Biochemist: The target is a putative integral membrane protein from Actinokineospora: MLALVLGGLPLTVLGADAARQPDNRAHVDRAETARAQARAVAIAEALFSYSSADLPAQRAEIADLITGDLVTQYTDLLDQAEKGVREQQVAFTSKVTHSGVRLLDPGKAEVLLFLTQSSTRPGEAPQSAGAQFVLTLVRGDSGWQQAKGSAIDLLGAR

The starting binder is: SDLDDKIVALFLAFEGFIYNVLGIDEKSDEELKKAIDEVFPNASPELRAKMLEAVIELKKERQ

Predicted structure:
Amino acid sequence: MLALVLGGLPLTVLGADAARQPDNRAHVDRAETARAQARAVAIAEALFSYSSADLPAQRAEIADLITGDLVTQYTDLLDQAEKGVREQQVAFTSKVTHSGVRLLDPGKAEVLLFLTQSSTRPGEAPQSAGAQFVLTLVRGDSGWQQAKGSAIDLLGAR
Amino acid sequence: SDLDDKIVALFLAFEGFIYNVLGIDEKSDEELKKAIDEVFPNASPELRAKMLEAVIELKKERQ
């Protein structure tokens, strides 16, 4: 019995009430979609937000956010840039402006993400740019709230 | 390598970095090479060359 519908558009998942089975399945499917979408947004904003001060903390979060080949790809990118990011004192903050689930299977989701990334360096005005990609999620044992990103596929940036 | 190609693809997803930190619109190809070398000093020469090629191609598409 679980209802968690506060402050958003998630569907409440509910119960063993057989008389409402069709409504419960529809609510579960919409709730699962909303959970996958929200998780993908959180992962994307975390992966594309980092600073020289936060690199150790960023690396500690990787295991909670991503899995599979994406771990190697992202870790290698961070390793390649670590010195330069530290020396230039660059900070990136990313915000997802639009997102949508394009595929939801029992253990896998594909989420389209439109993301704006702002960058700052000491003594310079912030600047921003956009990116578009699909993040593939693998469902966690306890649900989509613990899902991890397994792949990123670019959608032709311009 | 295949891994390098995937790193380049992920690097390109950081468009804010490419435009704002590398200064793609403000730099010649030679200046872009220097900027990539400075930001990615831990990358192999082969990986930095792939990054540069990708950034140069992106620059041409904008012009």

Structural biologist: Every structure and binding outcome here is predicted, and none is measured.

Biochemist: Binder E15 only grazes the target's Q117 and A129 to A131. Will E15R let the binder engage more strongly?

Structural biologist: Yes, more strongly, by prediction. R15 lies against target A129 and forms backbone hydrogen bonds with Q117 and G130, probably securing the binder along these strands. This mutant becomes the working design.

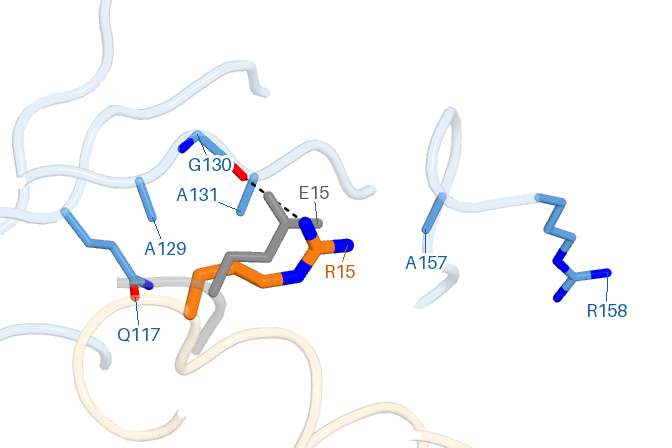
E15R near target Q117 and A129 to A131, with the old side chain gray, the new one orange and target residues blue. Each close-up shows one of several predicted models, with close polar atoms joined by dashes; only those that persist from model to model count as bonds in the text.

Biochemist: Binder F14 touches target F48 and Y74, and binder F17 touches A81 and F92. Does F14I with F17M improve affinity?

Structural biologist: No, predicted affinity drops sharply, and no reliable binding arrangement emerges. Removing two rings may leave hydrophobic surface poorly covered, though I can't apportion the blame.

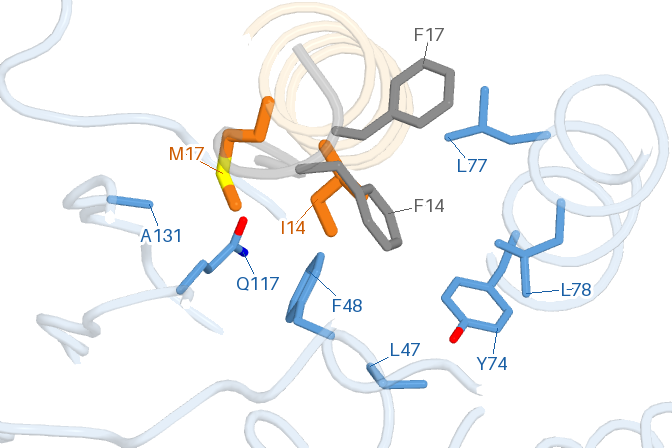
F14I and F17M overlaid on the earlier pose, near target F48, Y74 and L77.

Biochemist: Binder L10 meets target F48, Q73, Y74 and L77, while binder A13 meets F48 and F133. Is L10A with A13Y bad news?

Structural biologist: Yes, very bad news in the prediction, with no convincing complex. Alanine could leave a gap, tyrosine could crowd its neighbours, or both.

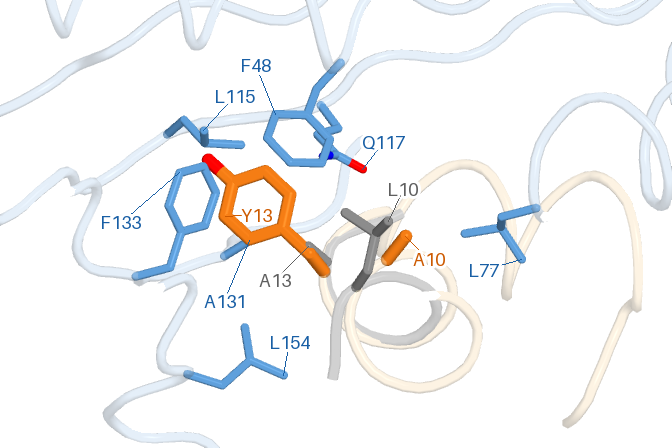
L10A and A13Y overlaid on the earlier pose, near target F48, L77 and F133.

Biochemist: Now pair L10A with F14Y, where the binder's ring touches target F48 and Y74. The consequence?

Structural biologist: Decline, and the predicted fall is steep. The binder finds no dependable placement. Besides shrinking L10, this may push a hydroxyl into oily surroundings, but neither change is isolated.

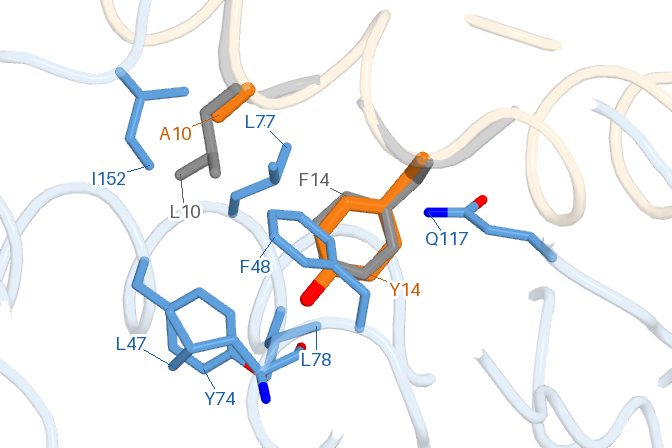
L10A and F14Y overlaid on the earlier pose, near target F48, Y74 and L77.

Biochemist: Say we put A13P into the binder, at the alanine touching target F48 and F133. Gain, loss or no real change?

Structural biologist: A large predicted loss, without a trustworthy pose. Proline lacks the amide hydrogen a helix uses, so it may distort the binder's first helix.

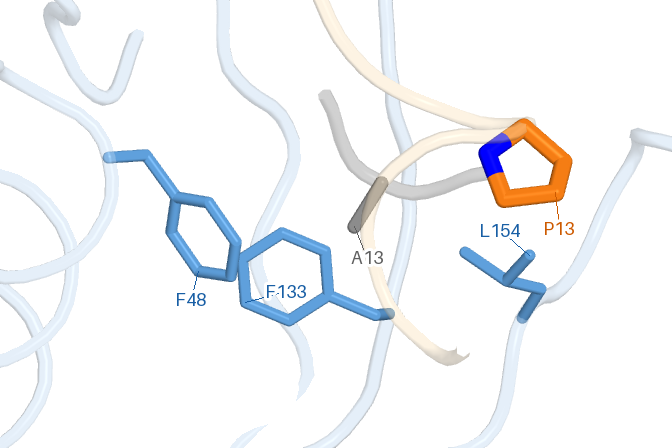
A13P overlaid on the earlier pose, near target F48, F133 and L154.

Biochemist: Binder K6 just brushes target Q73. Is K6V a downgrade from the working design?

Structural biologist: Yes, a severe predicted downgrade, leaving the binder's placement uncertain. So light a contact doesn't explain that. Lysine's charge or greater liking for helices may matter.

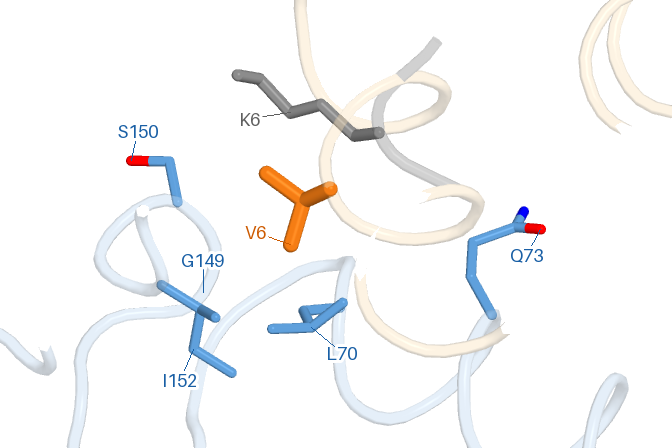
K6V near target L70, Q73 and I152.

Biochemist: Binder A9 makes faint contact with target I152 and L154. Will A9K strengthen engagement?

Structural biologist: Yes, the predicted binding is much stronger. K9 only skims L154, and binder L3 picks up target T72, which hardly accounts for such a gain. The working design now carries E15R and A9K.

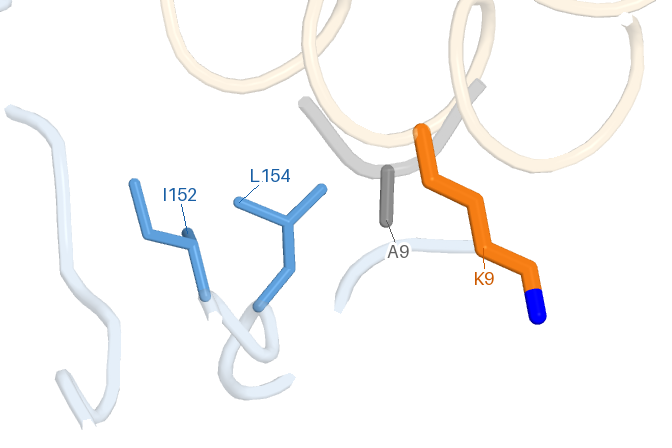
A9K near target I152 and L154.

Biochemist: Binder L3 rests on target T72, and binder N20 on Q127. Does L3R with N20K improve affinity?

Structural biologist: No, computed affinity falls a long way. Yet R3 forms a salt bridge with target D76, and K20 forms one with E124 while contacting S119, R121 and Q127. The contacts don't explain the fall, though exposed salt bridges often barely repay the cost of shedding water.

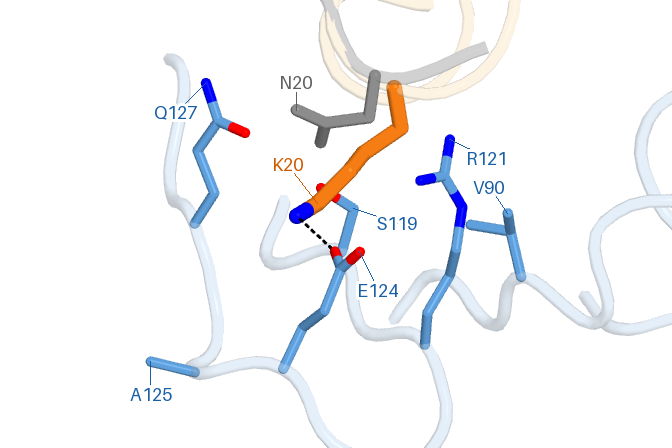
N20K near target S119, R121, E124 and Q127, with the old binder overlaid on the new pose.

Biochemist: Binder G16 has a backbone hydrogen bond to target Q117, and binder F17 leans on F92. Is G16L with F17I bad news?

Structural biologist: Yes, the prediction is far worse. L16 presses against target F92, Q117 to S119, S128 and A129, without the hydrogen bond. I17 touches Y50, A81 and F92, while binder V21 loses V90. Leucine may wedge apart surfaces that glycine lets approach closely.

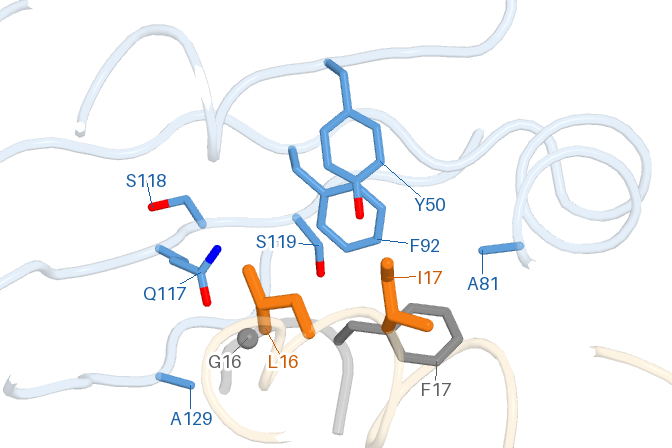
G16L and F17I near target Y50, A81, F92, Q117 and S119.

Biochemist: And F17I alone, replacing that ring against target F92? One word?

Structural biologist: Decline, a plain one in the prediction. I17 still touches F92, but presumably fits it less well than an aromatic ring. The paired mutant fares worse, suggesting G16L adds its own penalty.

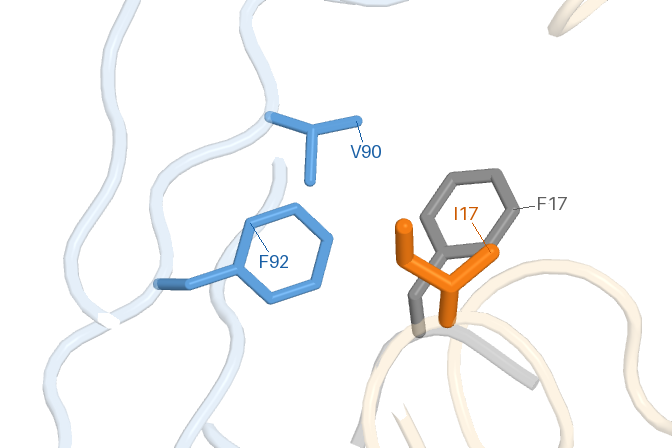
F17I near target V90 and F92.

Biochemist: Binder L12 touches target L154, and binder G16 bonds to Q117. With L12M and G16E, gain, loss or no real change?

Structural biologist: A heavy predicted loss. M12 only grazes L154. E16 keeps the Q117 bond and adds hydrogen bonds to target S119, S128 and A129, while binder R15 loses G130. Squeezing in a charge may cost more than those bonds return, though L12M could contribute.

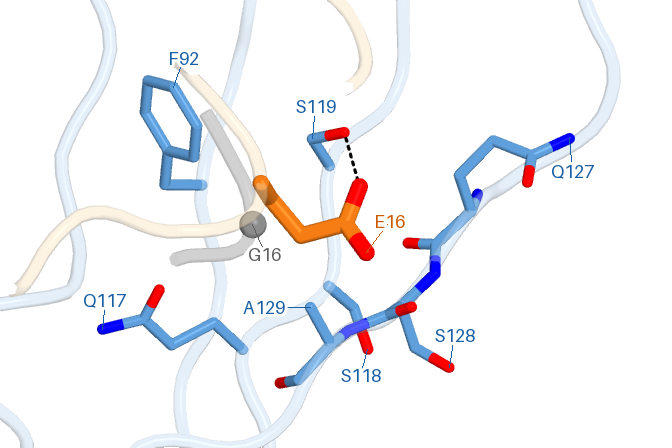
G16E near target F92, Q117, S119, S128 and A129.

Biochemist: Binder A13 sits against target F48, and binder Y19 against A129. Is A13M with Y19Q a downgrade?

Structural biologist: Yes, a major predicted downgrade. M13 reaches target F48, F133, I152 and L154, and Q19 keeps A129. The extra contacts could reflect crowding, but losing the tyrosine ring may also hurt.

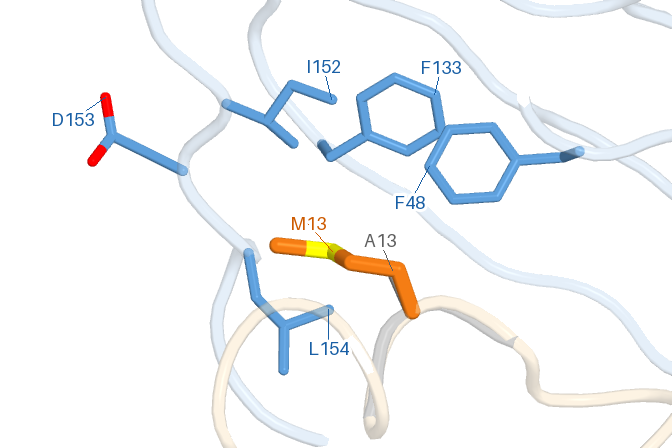
A13M near target F48, F133, I152 and L154.

Biochemist: Binder L10 contacts target Q73, Y74 and L77, and binder M51 brushes L77. Will L10F with M51L engage more strongly?

Structural biologist: Yes, stronger binding is predicted. F10 keeps those partners and adds target L70 and I152, while L51 makes no lasting target contact. Binder K9 gains a salt bridge to D153 and K6 a backbone hydrogen bond to Q73, although the T72 and G130 contacts go. The ring plausibly fills its hydrophobic patch better, but I can't separate the two changes. Both join the working design.

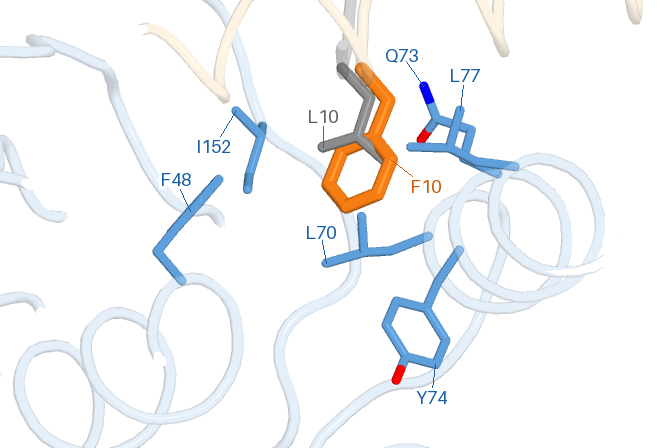
L10F near target L70, Q73, Y74, L77 and I152.

Biochemist: Binder F14, in a loop, now touches target F48, Y50 and L77. Does F14M improve affinity?

Structural biologist: No, predicted affinity drops greatly. M14 retains only F48, and binder F17 loses target Q88. A flexible chain probably can't span this patch as the broad ring does.

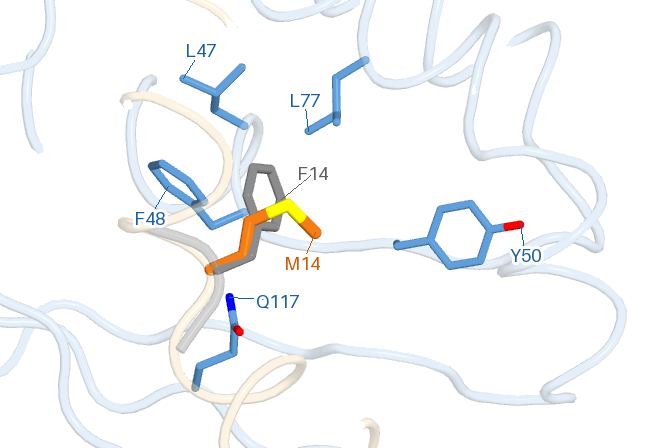
F14M near target F48, Y50 and L77.

Biochemist: Binder A13 touches target F48 and has a backbone hydrogen bond to Q117. Is A13V bad news?

Structural biologist: Yes, predicted binding suffers badly. V13 touches F48 and F133, but the Q117 bond disappears. So do binder R15's bond to Q117, K6's to Q73 and K9's salt bridge. Even modest extra bulk here seems to shift the helix.

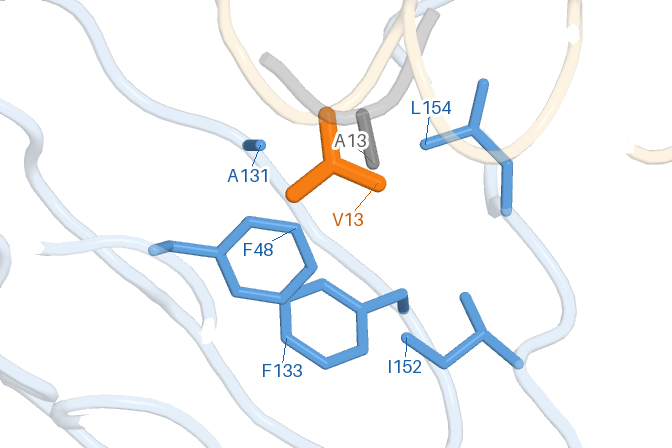
A13V near target F48, A131 and F133.

Biochemist: Binder L12 skims target L154, and binder F40 covers L77, Q80 and A81. A verdict on L12F with F40L?

Structural biologist: Decline, predicted to be severe, with no credible docked arrangement. F40L may uncover the target's helix, or the new ring at 12 may not fit.

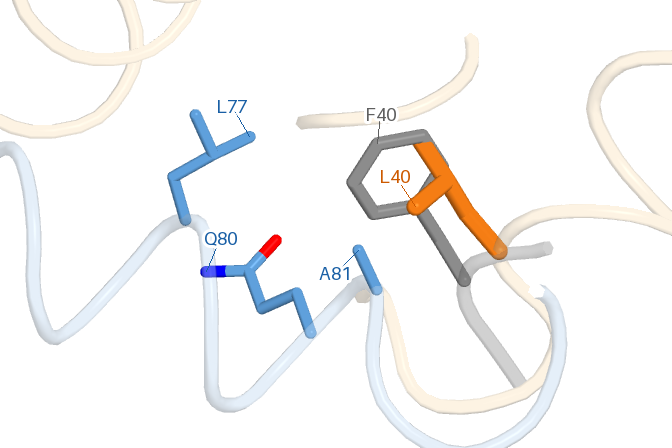
F40L near target L77, Q80 and A81.

Biochemist: Say we make F14L, replacing the binder's ring against target F48, Y50 and L77. Gain, loss or no real change?

Structural biologist: A large predicted loss. L14 holds only F48, and binder A13 and R15 both lose their hydrogen bonds to target Q117. As with methionine, hydrophobicity alone seems insufficient without phenylalanine's shape.

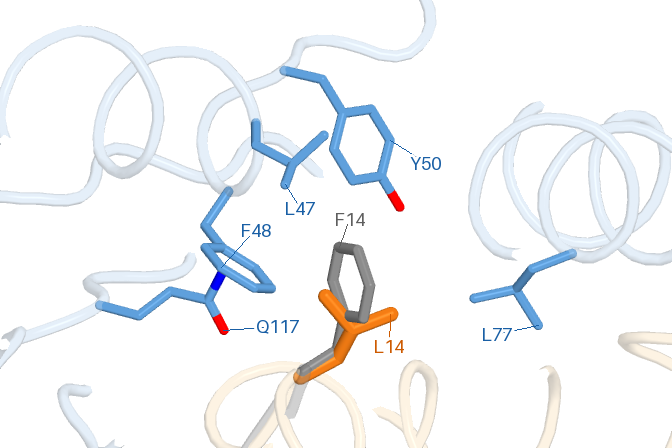
F14L near target F48, Y50 and L77.

Biochemist: Which design is best overall?

Structural biologist: The one carrying A9K, L10F, E15R and M51L, predicted with a confident interface to bind far better than the start: SDLDDKIVKFFLAFRGFIYNVLGIDEKSDEELKKAIDEVFPNASPELRAKLLEAVIELKKERQ

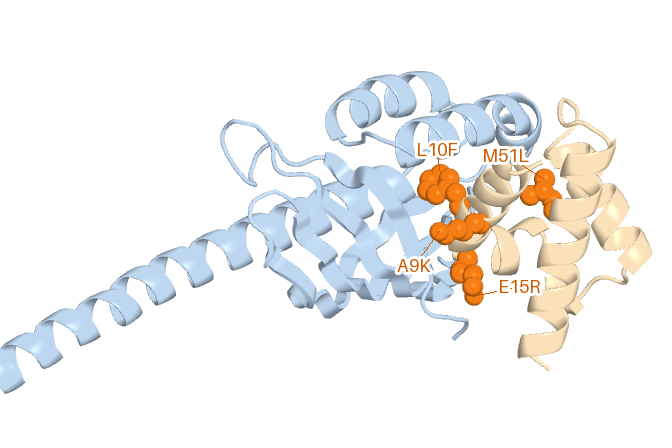
The final complex, with the target pale blue, the binder pale orange and side chains that differ from the start as orange spheres.

Biochemist: What does this target want from a binder?

Structural biologist: The predictions favor phenylalanines over its hydrophobic surface: binder F14 on target F48, Y50 and L77, and F17 on V85, Q88 and F92. F10 against L70, Y74, L77 and I152, and F40 against L77, Q80 and A81, fit that picture, though those positions are only changed in pairs.

They favor small residues at binder 13 and 16, where alanine and glycine, together with R15, make backbone hydrogen bonds with target Q117. They also favor lysines at binder 6 and 9, which end up in salt bridges with target D69 and D153.

They argue against losing the rings at 14 and 17, putting valine at 6, and adding bulk or proline at 13. Bulk or charge at 16 looks unfavorable too, on evidence from paired changes. Extra contacts alone are a poor guide, since several mutants gain them and are still predicted to bind much more weakly.